The target was a DUF3168 domain-containing protein from Accumulibacter sp., possibly a single domain of it: MIAAIIARLLAEVPAFKLVAGAAGFQRATENNPPATPAAYVFTVDEAGDTDTDLDDGEGQLVRVTLAIVLVVRNVADATGEAAETDMDALRGQVRAALLGWSIDPEHELLARRQSTLAAFRDGHMWWQETWTTAYYDEGA

The starting design was a minibinder of 86 residues: LSEADRLPFLRIETEDPDGRTDLAQVKVDPDATDEEIARLAMSFAPAVASYELYRSEVDGRPRITMIMIVSDDGAIYRAILEGIAR

Co-folded model of the target and the binder:
């Protein structure tokens, strides 16, 4: 799942220099990304449907919540206006690449749930998005 | 449909000592030297304990294709150069 999203974002969003997963995100929060514009993609939650009591031997719907964290750098931009413009363009390109896209036949189409400014620091603007999909876990 | 429209990139697969895996993909300058590509790949490891470069012939010249990196914490990074000389 995550590997497919990473590959799609690098291929479909020309502005990204780097797309990575959870370990890359952790290091980037400590030492800034090694390249920008960057995206970090990772799972933040998996939840079974509340109707799973009815899934005796028939499987379970699993709802997946993903984080997609976007980072741009503009050290010459004291007001942040250029970084905001770059970020707005990135968010539009990510939406074009992912909204309504299926990772594979077993997953529901990706949908964006939330998008918010996460941080400004050290010449970097961080934006966090929450995306959702689901799959049916049949058990056997 | 032209390969000339595709930029080269490193596909960096990480496996930590606990067996957890991760992926990064980073675009590479088409004119980057082997040294620049290796340096870029190594920048993804927090502290490099060792590394090994793999090369093959591309257009009659030796060219880096993969870098294996072991960090001080025992994580392994396999950085594979993709999208070059297709």
């Amino acid at each position: 799942m995550i590997a497919a999203i990473i590959a799609r974002l690098l291929a479909e969003v020309p502005a990204f220099k780097l797309v990575a997963g959870a370990a890359g995100f952790q290091r980037a929060t400590e030492n800034n990304p090694p390249a920008t514009p960057a995206a970090y993609v990772f799972t933040v939650d998996e939840a079974g449907d509340t109707d799973t009591d009815l899934d005796d031997g028939e499987g379970q719907l699993v709802r997946v919540t993903l984080a997609i964290v976007l980072v741009v750098r503009n050290v010459a931009d004291a007001t942040g206006e250029a970084a905001e413009t770059d970020m707005d363009a990135l968010r539009g390109q990510v939406r074009a690449a992912l909204l309504g896209w299926s990772i594979d036949p077993e997953h529901e189409l990706l949908a964006r749930r939330q998008s918010t400014l996460a941080a400004f620091r050290d010449g970097h603007m961080w934006w966090q998005e929450t995306w959702t999909t689901a799959y049916y876990d049949e058990g056997a | 449909l032209s390969e000339a429209d595709r930029l080269p990139f490193l596909r960096i697969e990480t496996e930590d000592p606990d067996g957890r895996t991760d992926l990064a993909q980073v675009k590479v300058d088409p004119d980057a030297t082997d040294e620049e590509i290796a340096r870029l790949a190594m920048s993804f490891a927090p502290a490099v304990a060792s590394y090994e470069l793999y090369r093959s012939e591309v257009d009659g010249r030796p060219r880096i294709t993969m870098i294996m990196i072991v960090s001080d914490d025992g994580a392994i990074y396999r950085a594979i150069l993709e999208g070059i000389a297709r």

The site centered on a target strand, L18 to A20, flanked by helices carrying A3, I6, L10, A23, G24 and R27 and by loops carrying P14, F16, K17 and P34. The binder's second strand, D22 to K27, ran alongside it, hydrogen bonding to the backbone of target K17, V19 and G21. All structures and binding outcomes here were computed, not measured. Each mutant was built from, and compared with, the best design so far, called the parent.

The first mutant was K27→R/F44→Y. Binder K27 touched target L10, F16 and K17 and hydrogen bonded to the P14 loop, while F44, in the first helix, lay against target L18 and P34. The modelled interaction got weaker. The arginine added backbone partners at target L10 and V13, and the tyrosine bonded to target R27, but binder D22 and V26 lost packing. The new bonds may not have repaid that loss.

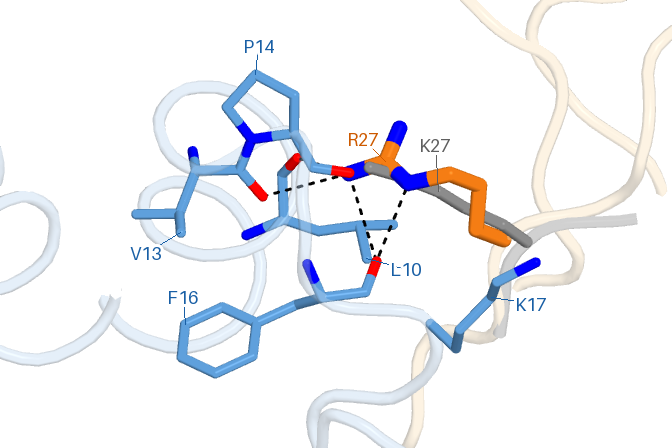
K27→R near target L10, V13, P14, F16 and K17, with the old side chain gray, the new one orange and target residues blue. Each close-up shows one of several predicted models, with close polar atoms joined by dashes; the text goes by what most predictions agree on, which may be fewer bonds.

In Q25→I/A45→V, the glutamine rested on target I6 and L10, and the loop alanine had no steady contact. The mutant scored level with the parent, which was retained. Isoleucine kept the same partners and V45's backbone bonded to target R27, but binder F9 and K27 left target L10, so gains and losses perhaps cancelled.

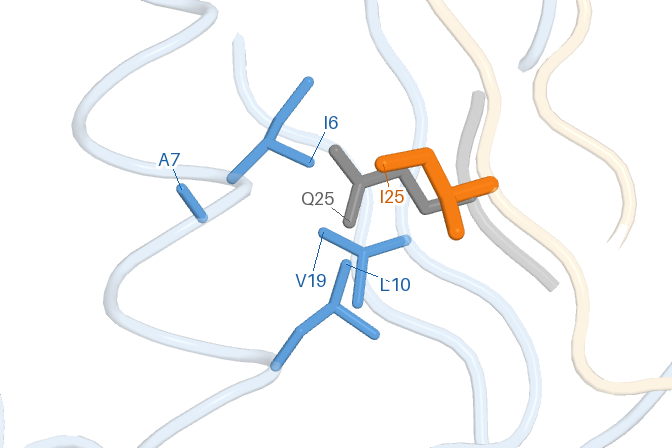
Q25→I beside target I6, A7, L10 and V19.

L23→Q/Y77→P replaced a leucine seated on target A3 and I6 and a fifth-strand tyrosine that grazed target R27. This was predicted to be severely damaging, and no reliable complex emerged. Glutamine suits a nonpolar patch poorly and proline disrupts strands, so either could have been responsible.

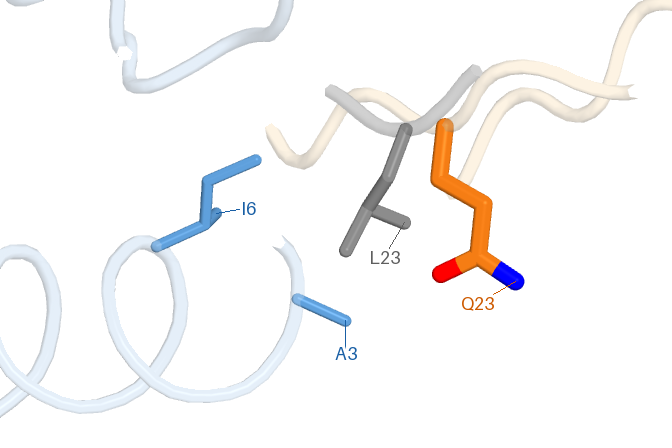
L23→Q beside target A3 and I6.

D22→T/Q25→G altered the aspartate that bonded to the backbone of target A23 and G24, along with the glutamine over I6 and L10. The mutant scored far below the parent, without a dependable binding mode. Aspartate is well suited to accepting bonds from exposed amides near the start of a helix, which threonine may have done less well. Glycine also offers no side chain for packing.

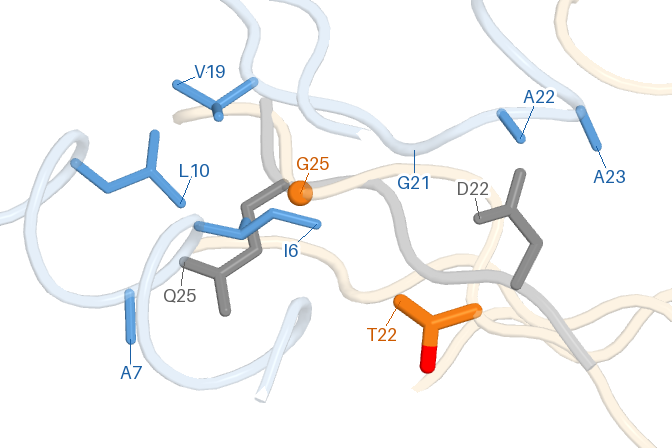
Q25→G and D22→T near target I6, L10, V19, G21 and A23.

Q25→H/V26→L changed neighbors on opposite faces of the binder strand, one toward target I6 and L10 and the other toward L18. The modelled interaction got much weaker, and the binder's placement became uncertain. Histidine and leucine both favor strands less than valine does, though the cause could not be pinned down.

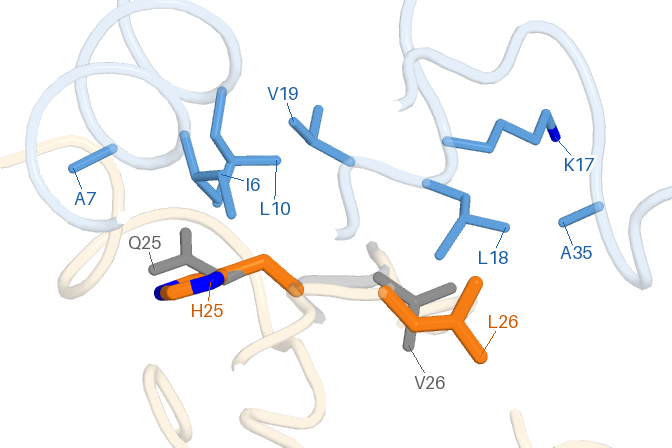
Q25→H and V26→L among target I6, L10, L18 and V19.

V26→I/S56→E/V58→R combined a replacement facing target L18 with two in the third strand, away from the interface. It was inferior by the score. Isoleucine still touched L18 and the new charged residues found no steady partner, leaving the decline unexplained by contacts.

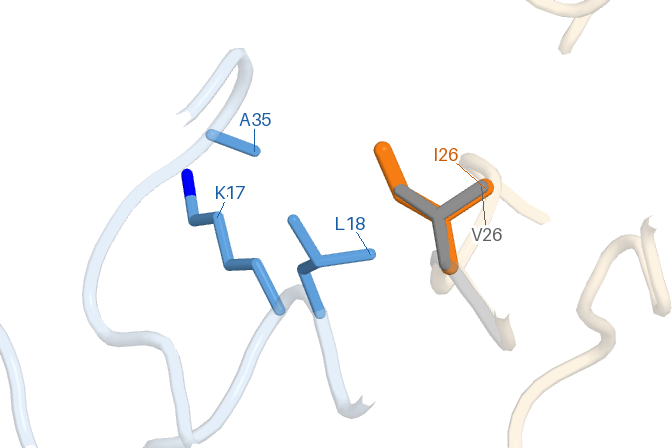
V26→I near target K17, L18 and A35.

D22→N/L23→Y/S43→L involved the aspartate beside target A23 and G24, the leucine on A3 and I6, and a helix serine that brushed P34. It was expected to reduce affinity sharply, and no credible pose was found. Losing the charge at 22 or crowding the patch at 23 were both plausible causes.

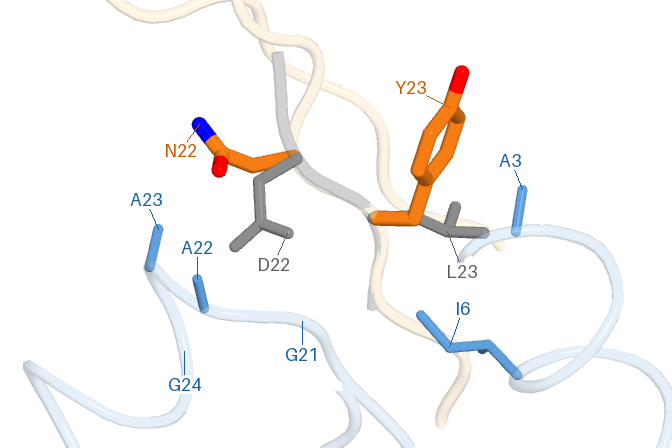
L23→Y and D22→N near target A3, I6, G21, A23 and G24.

L23→W/K27→V acted on both ends of the paired strand, where leucine met target A3 and I6 and lysine reached the P14 loop. The mutant fell far below the parent in score and could not be placed confidently. Tryptophan may have been too bulky, and a valine side chain cannot hydrogen bond to the loop.

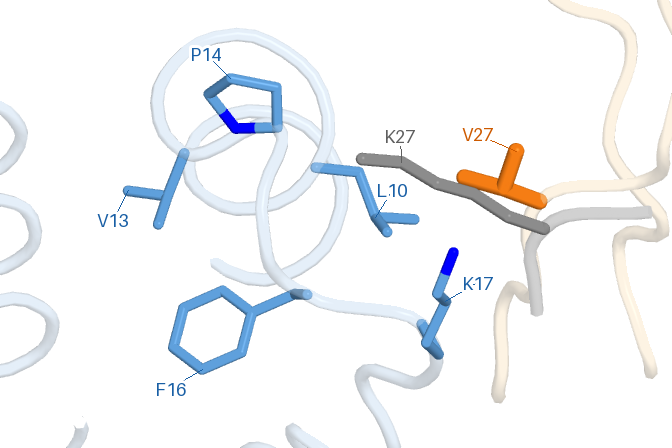
K27→V near target L10, P14, F16 and K17.

Q25→V/I37→L changed the glutamine over target I6 and L10 and a helix residue with no steady target contact. The replacements were predicted to be advantageous, and this mutant became the parent. V25 kept L10 and the backbone bond to V19, while binder D22 gained a bond to target A22, and F9 and K27 withdrew from L10. Valine may have steadied the strand, but isoleucine had produced similar shifts without a gain, and L37 could also have contributed.

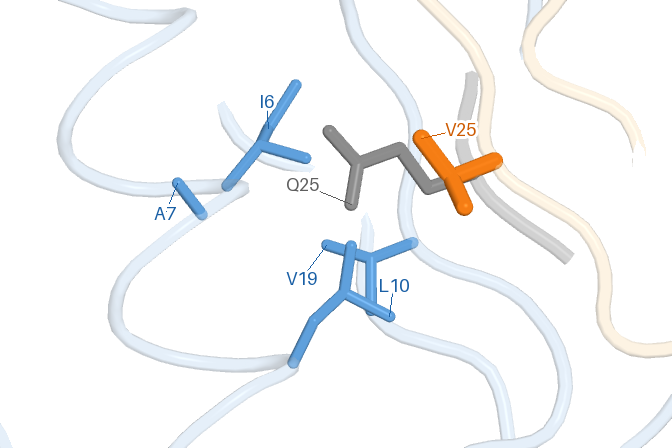
Q25→V beside target I6, A7, L10 and V19.

In V26→K/F44→Y, both original residues lay against target L18, with F44 also touching P34. The pair was predicted to be highly damaging and gave no trustworthy complex. Putting a charge and a hydroxyl into this nonpolar cluster probably disturbed it.

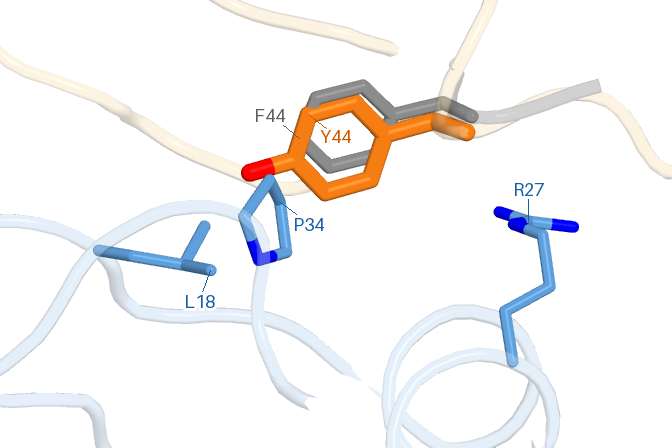
F44→Y, laid onto the parent's pose, near target L18, R27 and P34.

S43→H/A85→S replaced a serine in light contact with target R27 and P34 and a tail alanine with no steady contact. The modelled interaction got stronger, and both replacements were carried forward. H43 settled against P34 and bonded through its backbone to target R27. Binder L40 also reached P34, although D22 lost its bond to target G24. Better coverage of the proline was a likely benefit, but S85 was not tested separately.

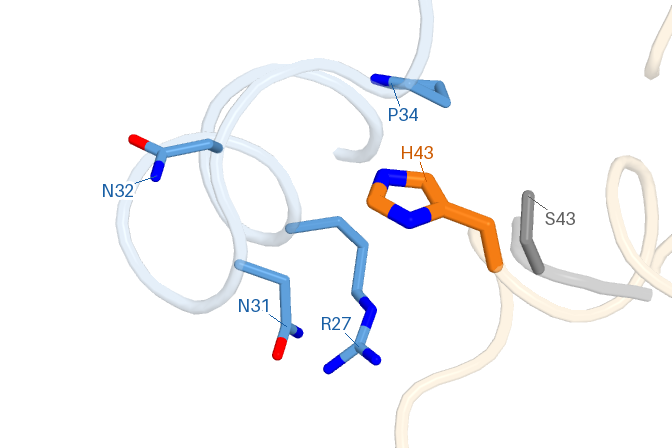
S43→H near target R27, N31, N32 and P34.

V26→E/A45→Q changed the valine on target L18 and an alanine that skimmed target R27. It was far inferior by the score, with no reliable pose. As with lysine, a charge beside L18 was the likelier problem.

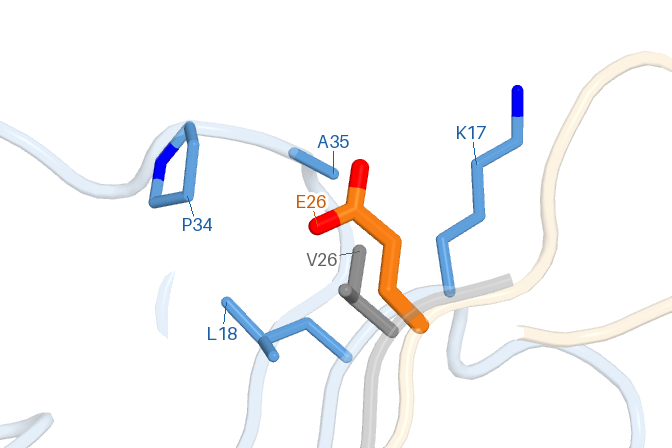
V26→E near target K17, L18, P34 and A35.

L23→F/V25→L enlarged the side chains facing target A3, I6 and L10. A large loss of affinity was predicted. Yet F23 kept its partners, L25 added I6, and binder K27 regained L10, while binder P46 left target R27. These contacts did not explain so large a drop, though the extra bulk may have strained the strand pairing.

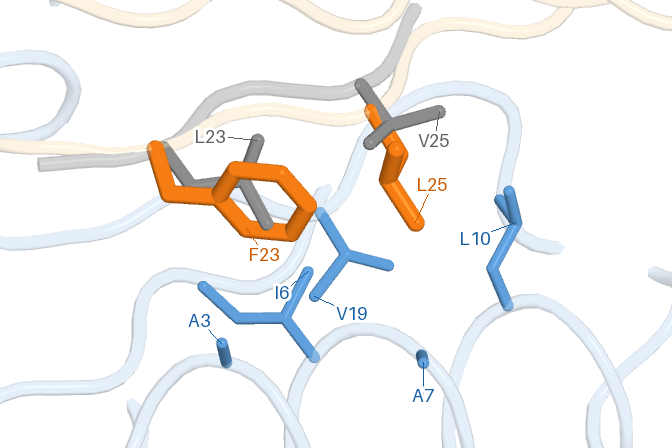
V25→L and L23→F against target A3, I6, L10 and V19.

V26→I/I69→T/A75→L joined a replacement at target L18 to two in the fourth and fifth strands that lacked steady target contacts. The mutant scored above the parent and took its place. I26 now spanned L18, P34 and A35. Binder F9 returned to target L10, and R86 gained a backbone partner in L10 and contact with P14, while K27 lost its bonds to P14 and F16 and L40 left P34. Since isoleucine had earlier appeared in an inferior mutant, any benefit probably depended on the surrounding sequence.

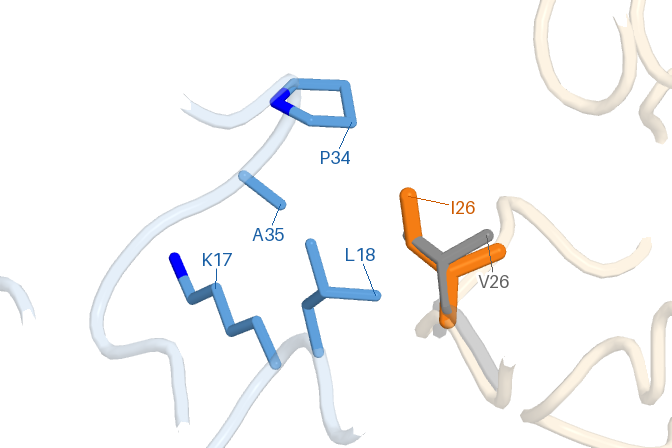
V26→I among target K17, L18, P34 and A35.

F44→Y/R86→L altered the phenylalanine, now on target L18 and G24, and the terminal arginine that touched and hydrogen bonded to L10 and P14. The modelled interaction became far weaker. L86 made no steady contact, Y44 lost L18, and binder I26 lost P34 and A35. Both ends of the interface seemed to have loosened.

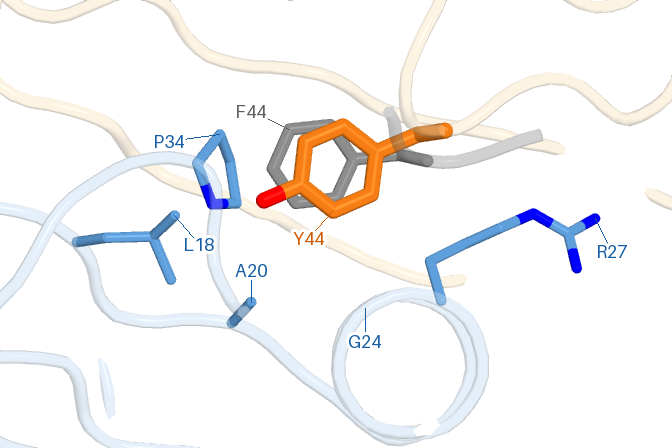
F44→Y near target L18, A20, G24, R27 and P34.

E3→R/H43→D/R61→T replaced the histidine on target P34 and two binder residues outside the interface. It scored well below the parent. D43 made a backbone bond to target R27 but left P34, as did binder I26, and R86 lost part of its hold on target L10 and P14. Uncovering the proline may have mattered, though the distant charge changes could not be excluded.

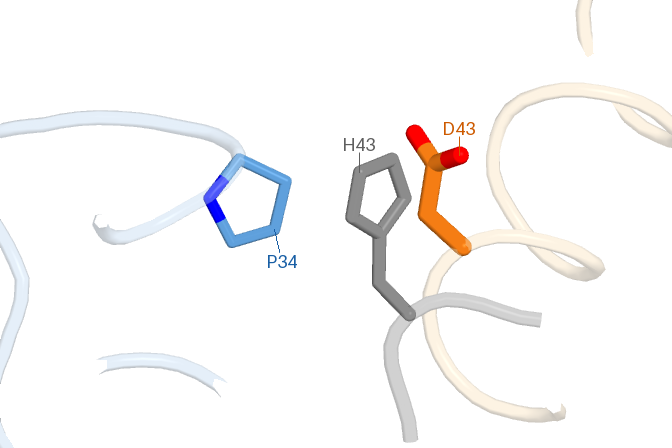
H43→D beside target P34.

V25→S/K27→R/R86→K changed the valine on target L10, the lysine along K17 and the arginine at L10 and P14. It was expected to reduce affinity greatly. Serine kept valine's partners and the new arginine bonded to the backbone of target P14 and F16, but K86 made no steady contact. Positive charge alone apparently could not substitute for arginine's reach and bonding at 86, and the small polar serine may have added to the loss.

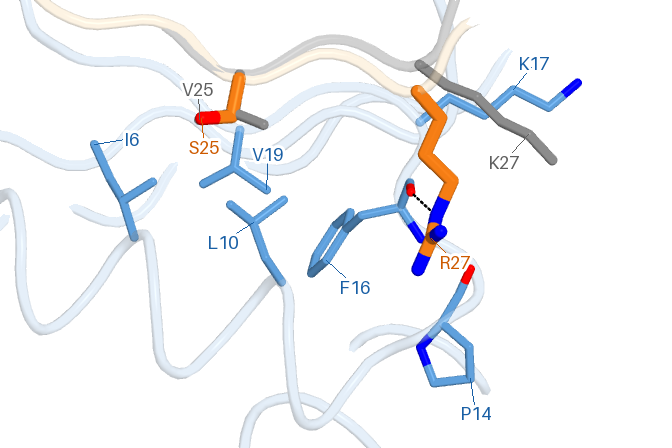
V25→S and K27→R near target L10, P14, F16, K17 and V19.

The best design overall carried Q25→V/V26→I/I37→L/S43→H/I69→T/A75→L/A85→S. It scored far above the start, and its interface was predicted with confidence.

Its sequence was: LSEADRLPFLRIETEDPDGRTDLAVIKVDPDATDEELARLAMHFAPAVASYELYRSEVDGRPRITMIMTVSDDGLIYRAILEGISR

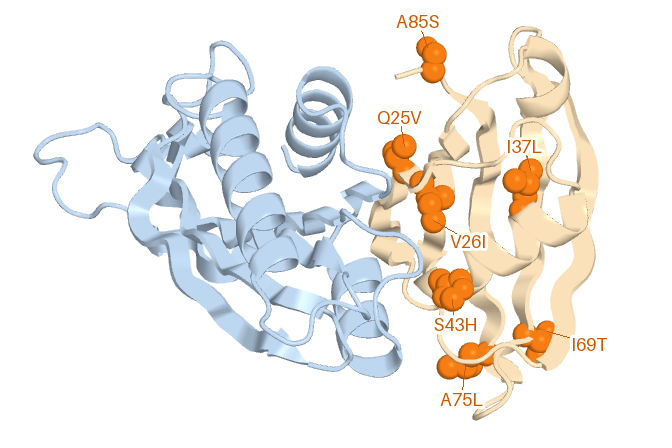
The final complex, with the target pale blue, the binder pale orange and side chains that differ from the start as orange spheres.

For this target, the predictions favored a binder strand paired through positions 23, 25 and 27 with the backbone of target G21, V19 and K17. They favored aspartate at 22 for the backbone of target A22 to G24, leucine at 23 for A3 and I6, a compact branched residue at 25 for L10, and lysine at 27 along K17. Nonpolar I26 and F44 covered target L18, H43 and I26 covered P34, and R86 held the backbone at L10 and P14.

The predictions disfavored aromatic or polar residues at 23, glycine, serine, histidine or leucine at 25, charges at 26, aspartate at 43, tyrosine at 44, and replacing D22, K27 or R86. Because every mutant combined replacements, these preferences remained inferences, and added contacts alone did not ensure stronger predicted binding.